Side-chain substitutions in a minibinder against a Rieske protein

The target is a Rieske 2Fe-2S domain-containing protein from Alphaproteobacteria.

Target sequence: MMIELCPSAEIAEGEIKRVDVEGLPAVAIARHEGALYVFPDRCPHADESLAEGWLEDGRVICGVHFAEFDLDTGEVHNPPVGCPNLSFFKCEDRDGTVFALLTGDNANV

Starting binder sequence: GKERQLRELDEEQQRADAELEKVQIPLWVRWKAAKGDKKERDEARRAIKPHSDRVARVRQSFAARRAAILAQ

Modelled complex:
């Protein structure tokens, strides 16, 4: 089931926005080259917000430990020890509103 | 064996990661890098880059050493 997150216009090119969803962990939404990406806001390495980082060269940069996550694949680059890849939620821009599949057996961990 | 070498390398990297974390970018610089206008983002990211480049070089060195162990 797709869950409504926020208006698409609230996420400008190159920005990451945190969206709180009642009853679920917070998610982050990024816009890169026009496309939207939805992923857990919690950095996989530590209890830090990825929305407080930034986008650079197609990667999400954690501003605390500088792990870099490829938006195309979720692959982590230059990770500290134990930092896993980032997973993404399927998402859609439905007439100016962002929806994402945040629940189900294959939802991002 | 390879498993012991990988564990020892991980322990060494944990110490290096801890040393890198001693450099703390001020909150307002991180906010500008993330949320500033274009000029503010460019300036803040340039200010952060010497440290983030050092982090990348250290971690790339460990990645290369790990790959060499796995390739044996």
């Amino acid at each position: 089931m797709m869950i409504e997150l926020c208006p698409s216009a609230e996420i400008a090119e190159g920005e990451i926005k945190r969206v709180d969803v009642e009853g679920l962990p917070a998610v982050a939404i990024a816009r890169h080259e026009g496309a939207l990406y939805v992923f857990p806001d919690r950095c996989p390495h530590a209890d830090e917000s990825l929305a407080e980082g930034w986008l650079e060269d197609g990667r999400v940069i954690c501003g605390v430990h500088f792990a870099e996550f490829d938006l195309d694949t979720g692959e982590v680059h230059n990770p500290p020890v134990g930092c896993p890849n980032l997973s993404f939620f399927k998402c859609e821009d439905r007439d100016g509103t962002v929806f994402a599949l945040l629940t189900g057996d294959n939802a991002n961990v | 064996g390879k498993e012991r070498q990988l564990r020892e390398l991980d322990e060494e990297q944990q110490r290096a990661d801890a040393e890198l974390e001693k450099v703390q970018i001020p909150l307002w610089v991180r906010w500008k890098a993330a949320k500033g206008d274009k000029k503010e983002r460019d300036e803040a990211r340039r200010a952060i880059k010497p440290h983030s480049d050092r982090v990348a070089r250290v971690r790339q060195s460990f990645a290369a050493r790990r790959a060499a162990i796995l390739a044996q």

All structures and binding outcomes described here come from computation, not experiment.

The first design has asparagine in place of the binder's Arg59 and is less likely to bind, by the model. In the third helix, arginine hydrogen-bonds to the backbone of target His65 and Asn78 and lies along Asn78, Pro79 and Pro80. Asparagine keeps the contacts with Asn78 and Pro79 but loses the others, possibly because it is too short. The starting design remains the current lead.

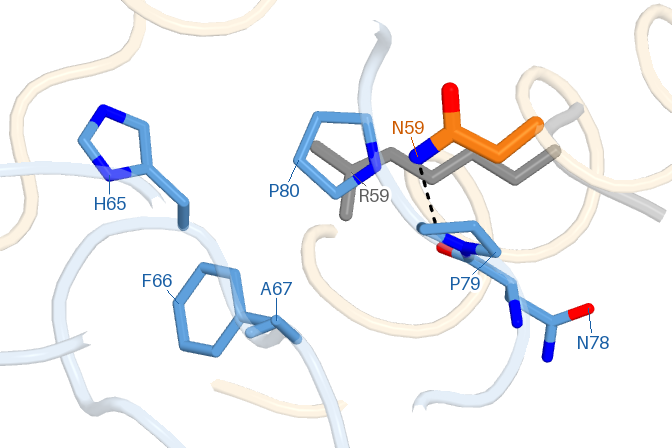
Asparagine (orange) in place of binder Arg59 (gray), with target residues including His65, Asn78, Pro79 and Pro80 in blue. Dashes in these pictures mark polar contacts in a single prediction; some don't hold up in repeat predictions, and the text doesn't count them.

Tryptophan in place of His51, together with asparagine in place of Gln60, is predicted to be highly damaging. Both positions lie in the binder's third helix. Histidine rests against target Phe66, whereas the bulkier tryptophan finds no lasting partner. The shorter amide at position 60 gives up a hydrogen bond to target Asn78 and only grazes it. Either loss could contribute.

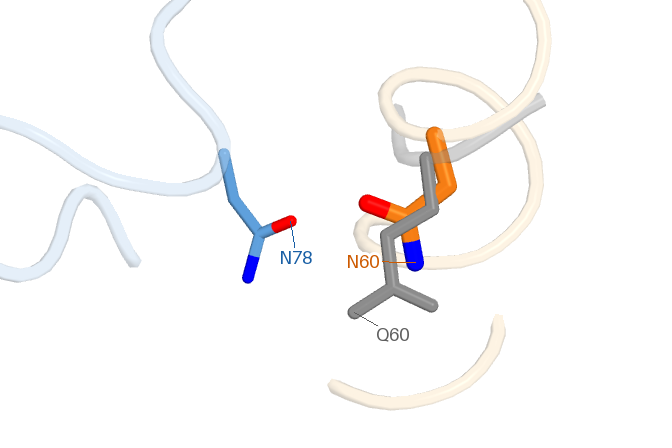
Asparagine in place of binder Gln60, beside target Asn78.

With asparagine in place of Asp10 and arginine in place of Ser52, the binder is more likely to bind, by the model. Position 10, in the first helix, touches target Val81 before and after. In the third helix, serine meets only target Phe66, while arginine also reaches Ile61 and forms salt bridges with Glu56 and Glu68. A long, positive side chain suits this mix of hydrophobic and acidic surface and is the likelier source of the gain, although the substitutions are not separated. Both are carried forward in the current lead.

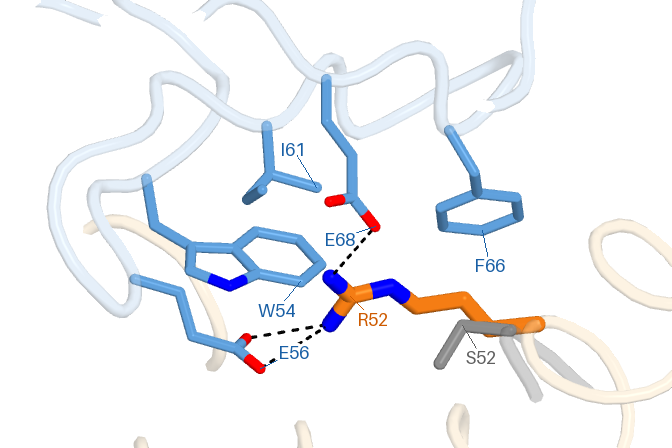
Arginine in place of binder Ser52, with target Trp54, Glu56, Ile61, Phe66 and Glu68.

Tyrosine in place of Ala34, in the binder's second helix, is predicted to do severe damage. Alanine sits against target Gly53, while tyrosine contacts target Ala51 and Glu52 instead. The neighboring binder residue, Lys35, loses its hydrogen bonds to the backbone of target Ile16 and Ala51. The ring probably needs more room than this close approach allows.

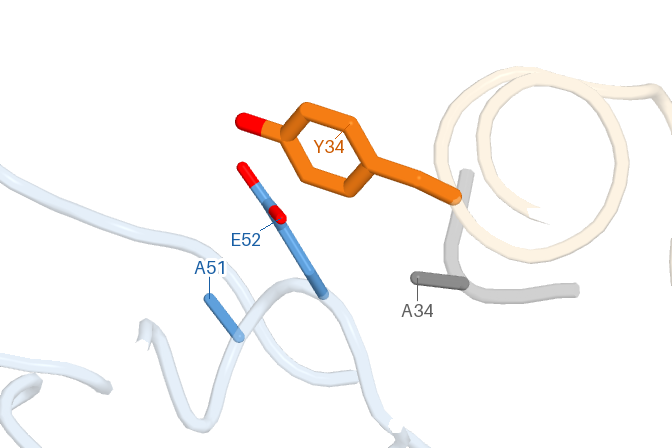
Tyrosine in place of binder Ala34 near target Ala51 and Glu52, with the old binder laid onto the new pose.

The next design combines threonine in place of Ala34 with tyrosine in place of His51, and the model finds it less likely to bind. Threonine extends the contact from target Gly53 to Glu52 and Trp54, but binder Lys35 again loses its hydrogen bonds. Tyr51, like tryptophan before it, fails to hold target Phe66. Both positions may be short of space, though their effects cannot be told apart.

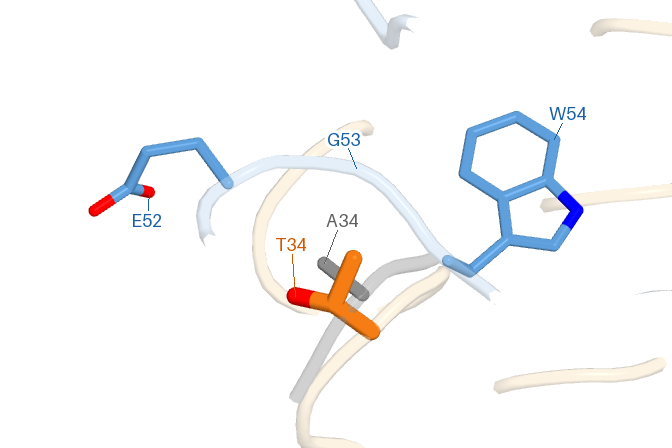
Threonine in place of binder Ala34, with target Glu52, Gly53 and Trp54.

Glutamate in place of Asp17, in the binder's first helix, is predicted to be tolerated. The longer acid still lies against target Pro80, but the hydrogen bond to the backbone of target Val81 disappears, as does that from binder Gln13 to the backbone of target Pro79. These bonds appear dispensable in this setting. With no gain, the lead keeps aspartate.

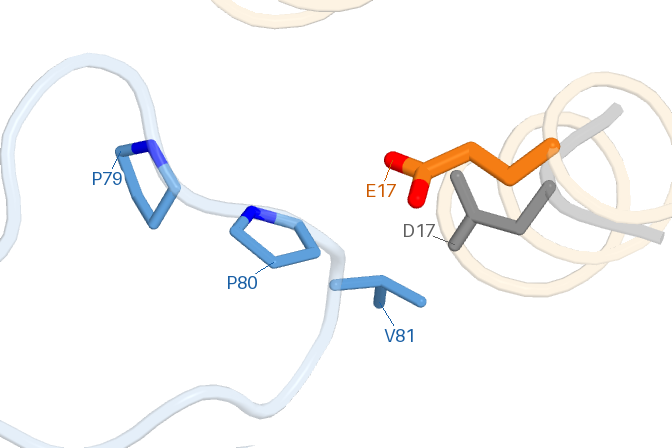
Glutamate in place of binder Asp17, beside target Pro79, Pro80 and Val81.

Asparagine in place of Gln24 leaves the binder about as likely to bind, by the model. Neither amide at this binder loop position makes a persistent contact with the target, which fits the neutral result. The substitution is not retained.

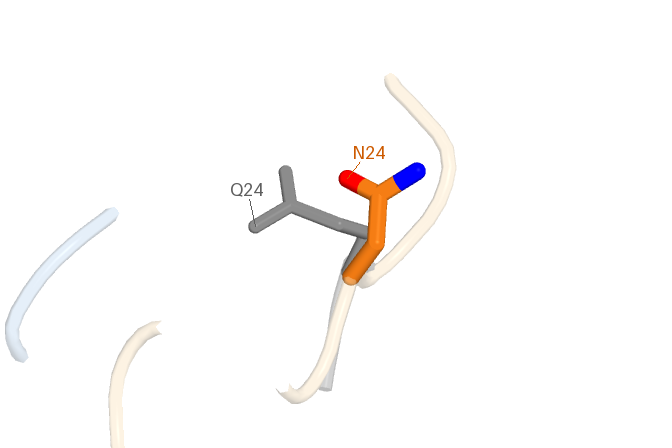
Asparagine in place of binder Gln24, with no target residue close enough to be drawn.

A design with alanine in place of Asp17 is less likely to bind, according to the model. It loses the same hydrogen bonds as the glutamate design, but also the contact with target Pro80, and binder Arg52 parts from target Ile61. The comparison suggests that reaching Pro80, or keeping an acid here, matters more than those bonds.

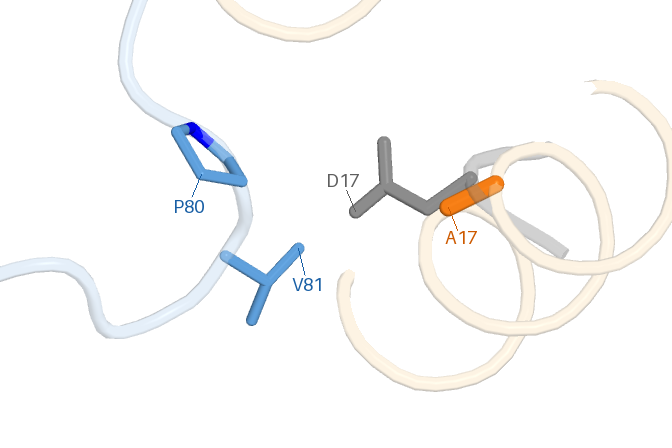
Alanine in place of binder Asp17, near target Pro80 and Val81.

Glutamine in place of Arg59 is predicted to be advantageous. It stays against target Asn78 and Pro79 while giving up arginine's backbone hydrogen bonds and its contact with Pro80. Binder Arg52 meanwhile trades target Ile61 for Trp54. These contacts do not readily explain the gain, but they show that the earlier asparagine result, obtained on the starting design, cannot simply be blamed on losing arginine's reach. Gln59 joins Asn10 and Arg52 in the current lead.

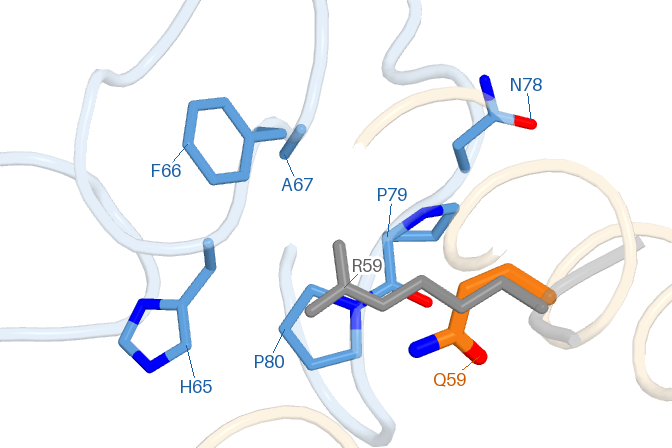
Glutamine in place of binder Arg59, with target residues including His65, Asn78, Pro79 and Pro80.

Phenylalanine in place of Trp28, in the binder's second helix, makes binding much less likely, by the model. Tryptophan has no stable contact with the target, whereas phenylalanine meets target Glu48, Glu52, Gly63 and Val64. Binder Gln24 also moves onto the target, but binder Glu21 loses target His65 and binder Ala33 loses target Trp54. The new contacts seem to belong to a shifted, poorer pose, so tryptophan may help maintain the binder's shape.

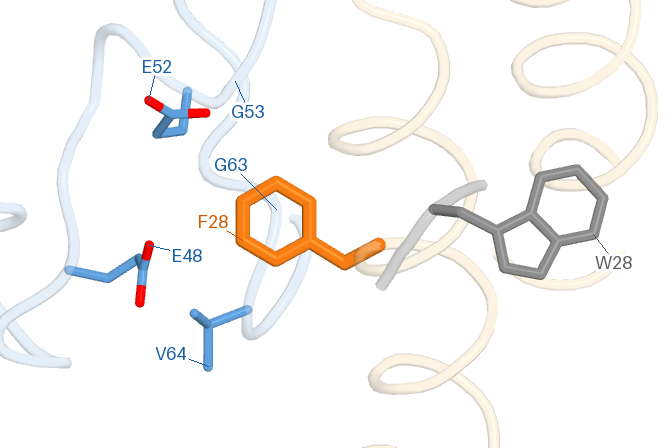
Phenylalanine in place of binder Trp28 near target Glu48, Glu52, Gly63 and Val64, with the old binder laid onto the new pose.

Leucine in place of Glu21, paired with asparagine in place of Gln24, is predicted to be tolerated. In the binder's first helix, glutamate both touches and hydrogen-bonds to target His65. Leucine preserves only the nonpolar contact, which apparently suffices here, and Asn24 stays clear of the target. The lead is unchanged.

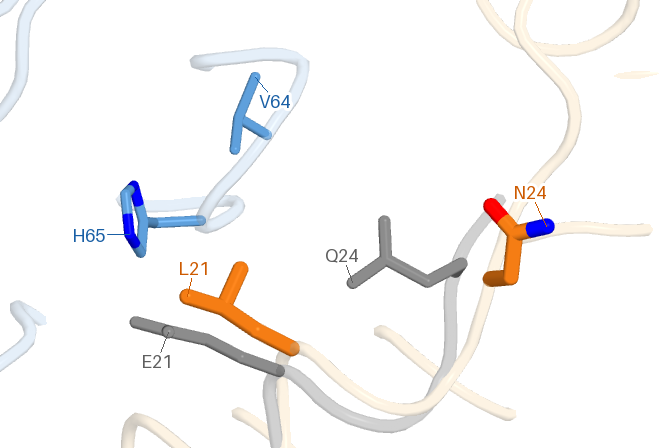
Leucine in place of binder Glu21 and asparagine in place of Gln24, with target Val64 and His65.

On its own, leucine in place of Glu21 is predicted to be very damaging. It now only brushes target Val64 and His65, while binder Gln24 engages target Val64 and Phe66. In the second helix, Ala33 and Ala34 lose target Trp54 and Gly53, and Lys35 loses its bond to target Ile16. The effect of leucine thus depends on position 24. Without the hydrogen bond to His65, the longer Gln24 may draw the binder into another pose.

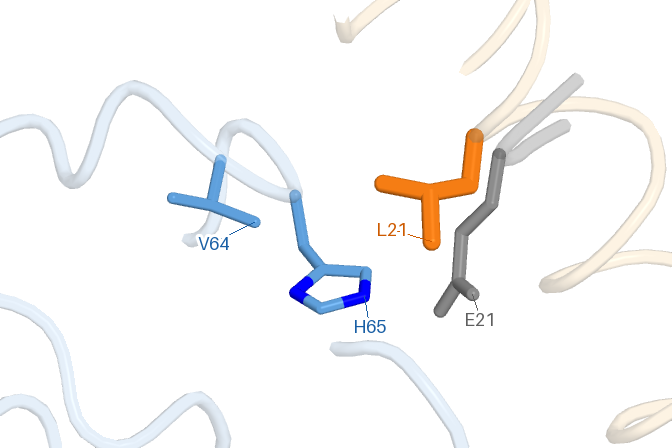
Leucine in place of binder Glu21, near target Val64 and His65.

The model sees little change in the likelihood of binding with glutamine in place of His51. Glutamine maintains the contact with target Phe66 that tryptophan and tyrosine lost, suggesting that moderate size counts for more than an aromatic ring. The lead retains histidine.

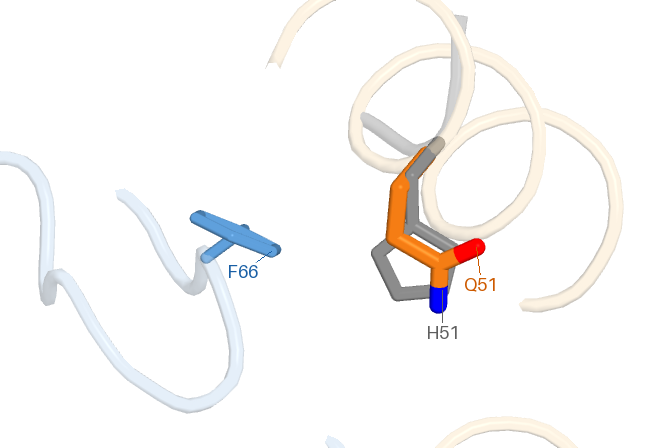
Glutamine in place of binder His51, beside target Phe66.

A design carrying glutamate in place of Asp17 and leucine in place of Glu40 is far less likely to bind, by the model. It cannot be placed reliably on the target, so its contacts are unknown. Binder Asp17 normally engages target Pro80 and Val81, while Glu40, in the third helix, has no regular partner on the target. Glu17 was tolerated in an earlier lead, which casts suspicion on Leu40 or the combination without settling the cause.

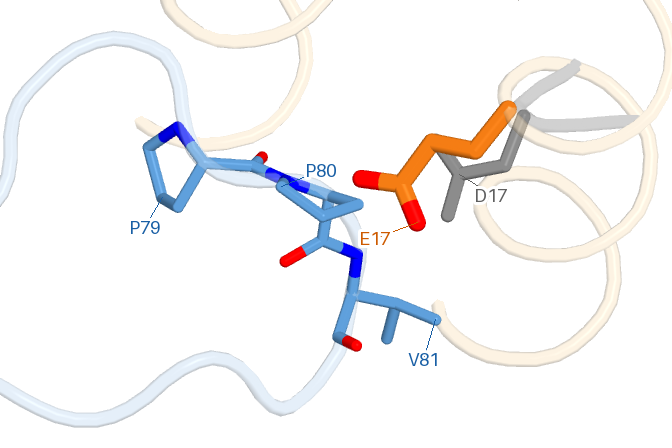
Glutamate in place of binder Asp17 near target Pro79, Pro80 and Val81, with the variant laid onto the earlier design's pose.

Heavy damage is predicted for leucine in place of Gln13 combined with asparagine in place of Gln59. Leucine still touches target Val81 but has no polar side chain to bond with the backbone of Pro79. Asn59 shifts from target Asn78 and Pro79 to Pro79 and Pro80. Binder Asn10 and Gln14 lose target Val81, and Asp17 loses Pro80. The first helix appears to loosen from this loop, and either substitution may be responsible.

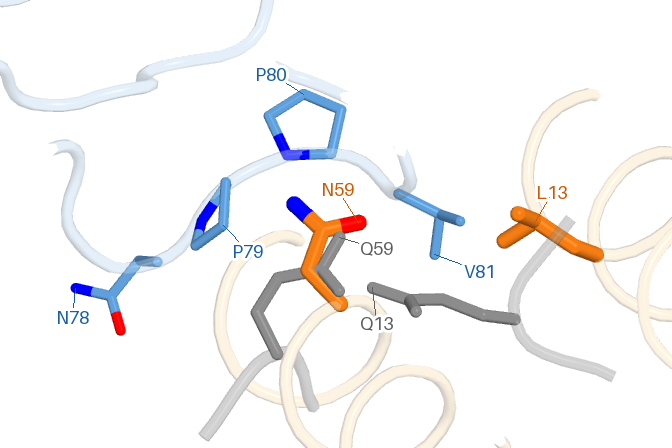
Asparagine in place of binder Gln59 and leucine in place of Gln13, with target Asn78, Pro79, Pro80 and Val81.

Restoring serine in place of Arg52 and arginine in place of Gln59 yields a design much less likely to bind, by the model. Arg59 recovers its hydrogen bonds to the backbone of target His65 and Asn78. Ser52, however, touches only target Phe66, losing Trp54 and the salt bridges with Glu56 and Glu68. Asn10, the only remaining change from the start, evidently cannot sustain the lead's predicted advantage alone.

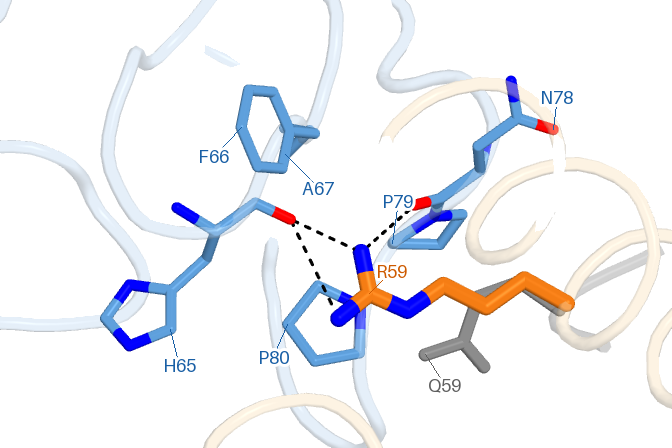
Arginine in place of binder Gln59, with target residues including His65, Asn78, Pro79 and Pro80.

Methionine in place of Ala33, along with arginine in place of Ala34, is predicted to be damaging. Methionine keeps the contact with target Trp54. Arginine leaves target Gly53, forming a salt bridge with Glu52 and a hydrogen bond to the backbone of Ala51. Yet binder Lys35 loses its backbone hydrogen bonds, as in every design that enlarges position 34. The new interactions apparently do not compensate, although methionine may share the blame.

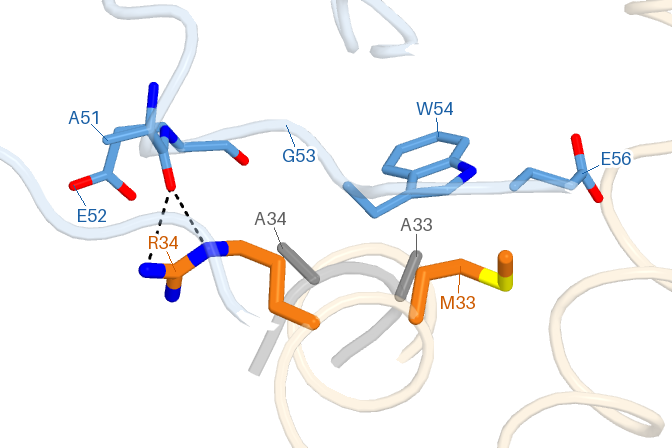
Arginine in place of binder Ala34 and methionine in place of Ala33, with target Ala51, Glu52, Gly53, Trp54 and Glu56.

The best design overall is the current lead, with asparagine in place of Asp10, arginine in place of Ser52 and glutamine in place of Arg59. By the model, it is far more likely to bind than the starting design, and its interface is predicted with confidence.

Final binder sequence: GKERQLRELNEEQQRADAELEKVQIPLWVRWKAAKGDKKERDEARRAIKPHRDRVARVQQSFAARRAAILAQ

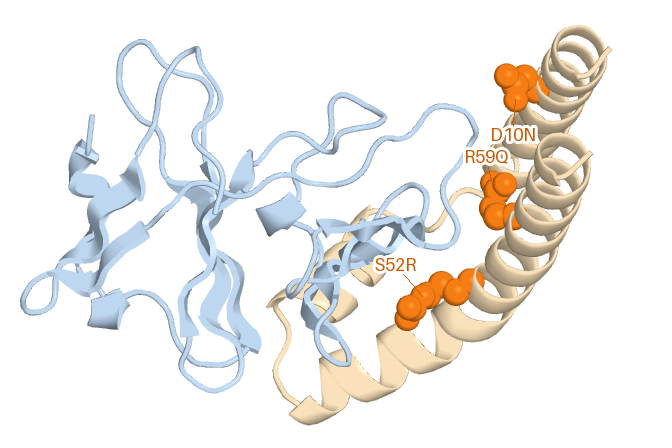
The final complex, with the target in pale blue, the binder in pale orange and the side chains that differ from the start as orange spheres.

Against this target, the predictions favor a long, positive side chain at binder position 52, spanning target Trp54 and Phe66 and pairing with Glu56 and Glu68. Target Phe66 also supports binder Ile25, Ile48 and position 51, where histidine or glutamine fits. Along the target loop from Asn78 to Val81, the favored binder has glutamine at positions 13, 59 and 60 and an acid at position 17 that reaches Pro80, with Asn10 and Gln14 against Val81. Glutamate at position 21 is the safer partner for target His65. In the second helix, alanines at positions 33 and 34 sit against target Trp54 and Gly53, and Lys35 bonds to the backbone of target Ile16 and Ala51.

The predictions disfavor a larger binder residue at position 34, alanine at 17, phenylalanine at 28, and leucine at 21 while Gln24 is present. Designs with asparagine at 59 or 60, a large aromatic at 51, or leucine at 13 or 40 also fare poorly, though most of that evidence comes from paired substitutions. Added contacts are not favored when they come at the cost of those that hold the helices in place on the target.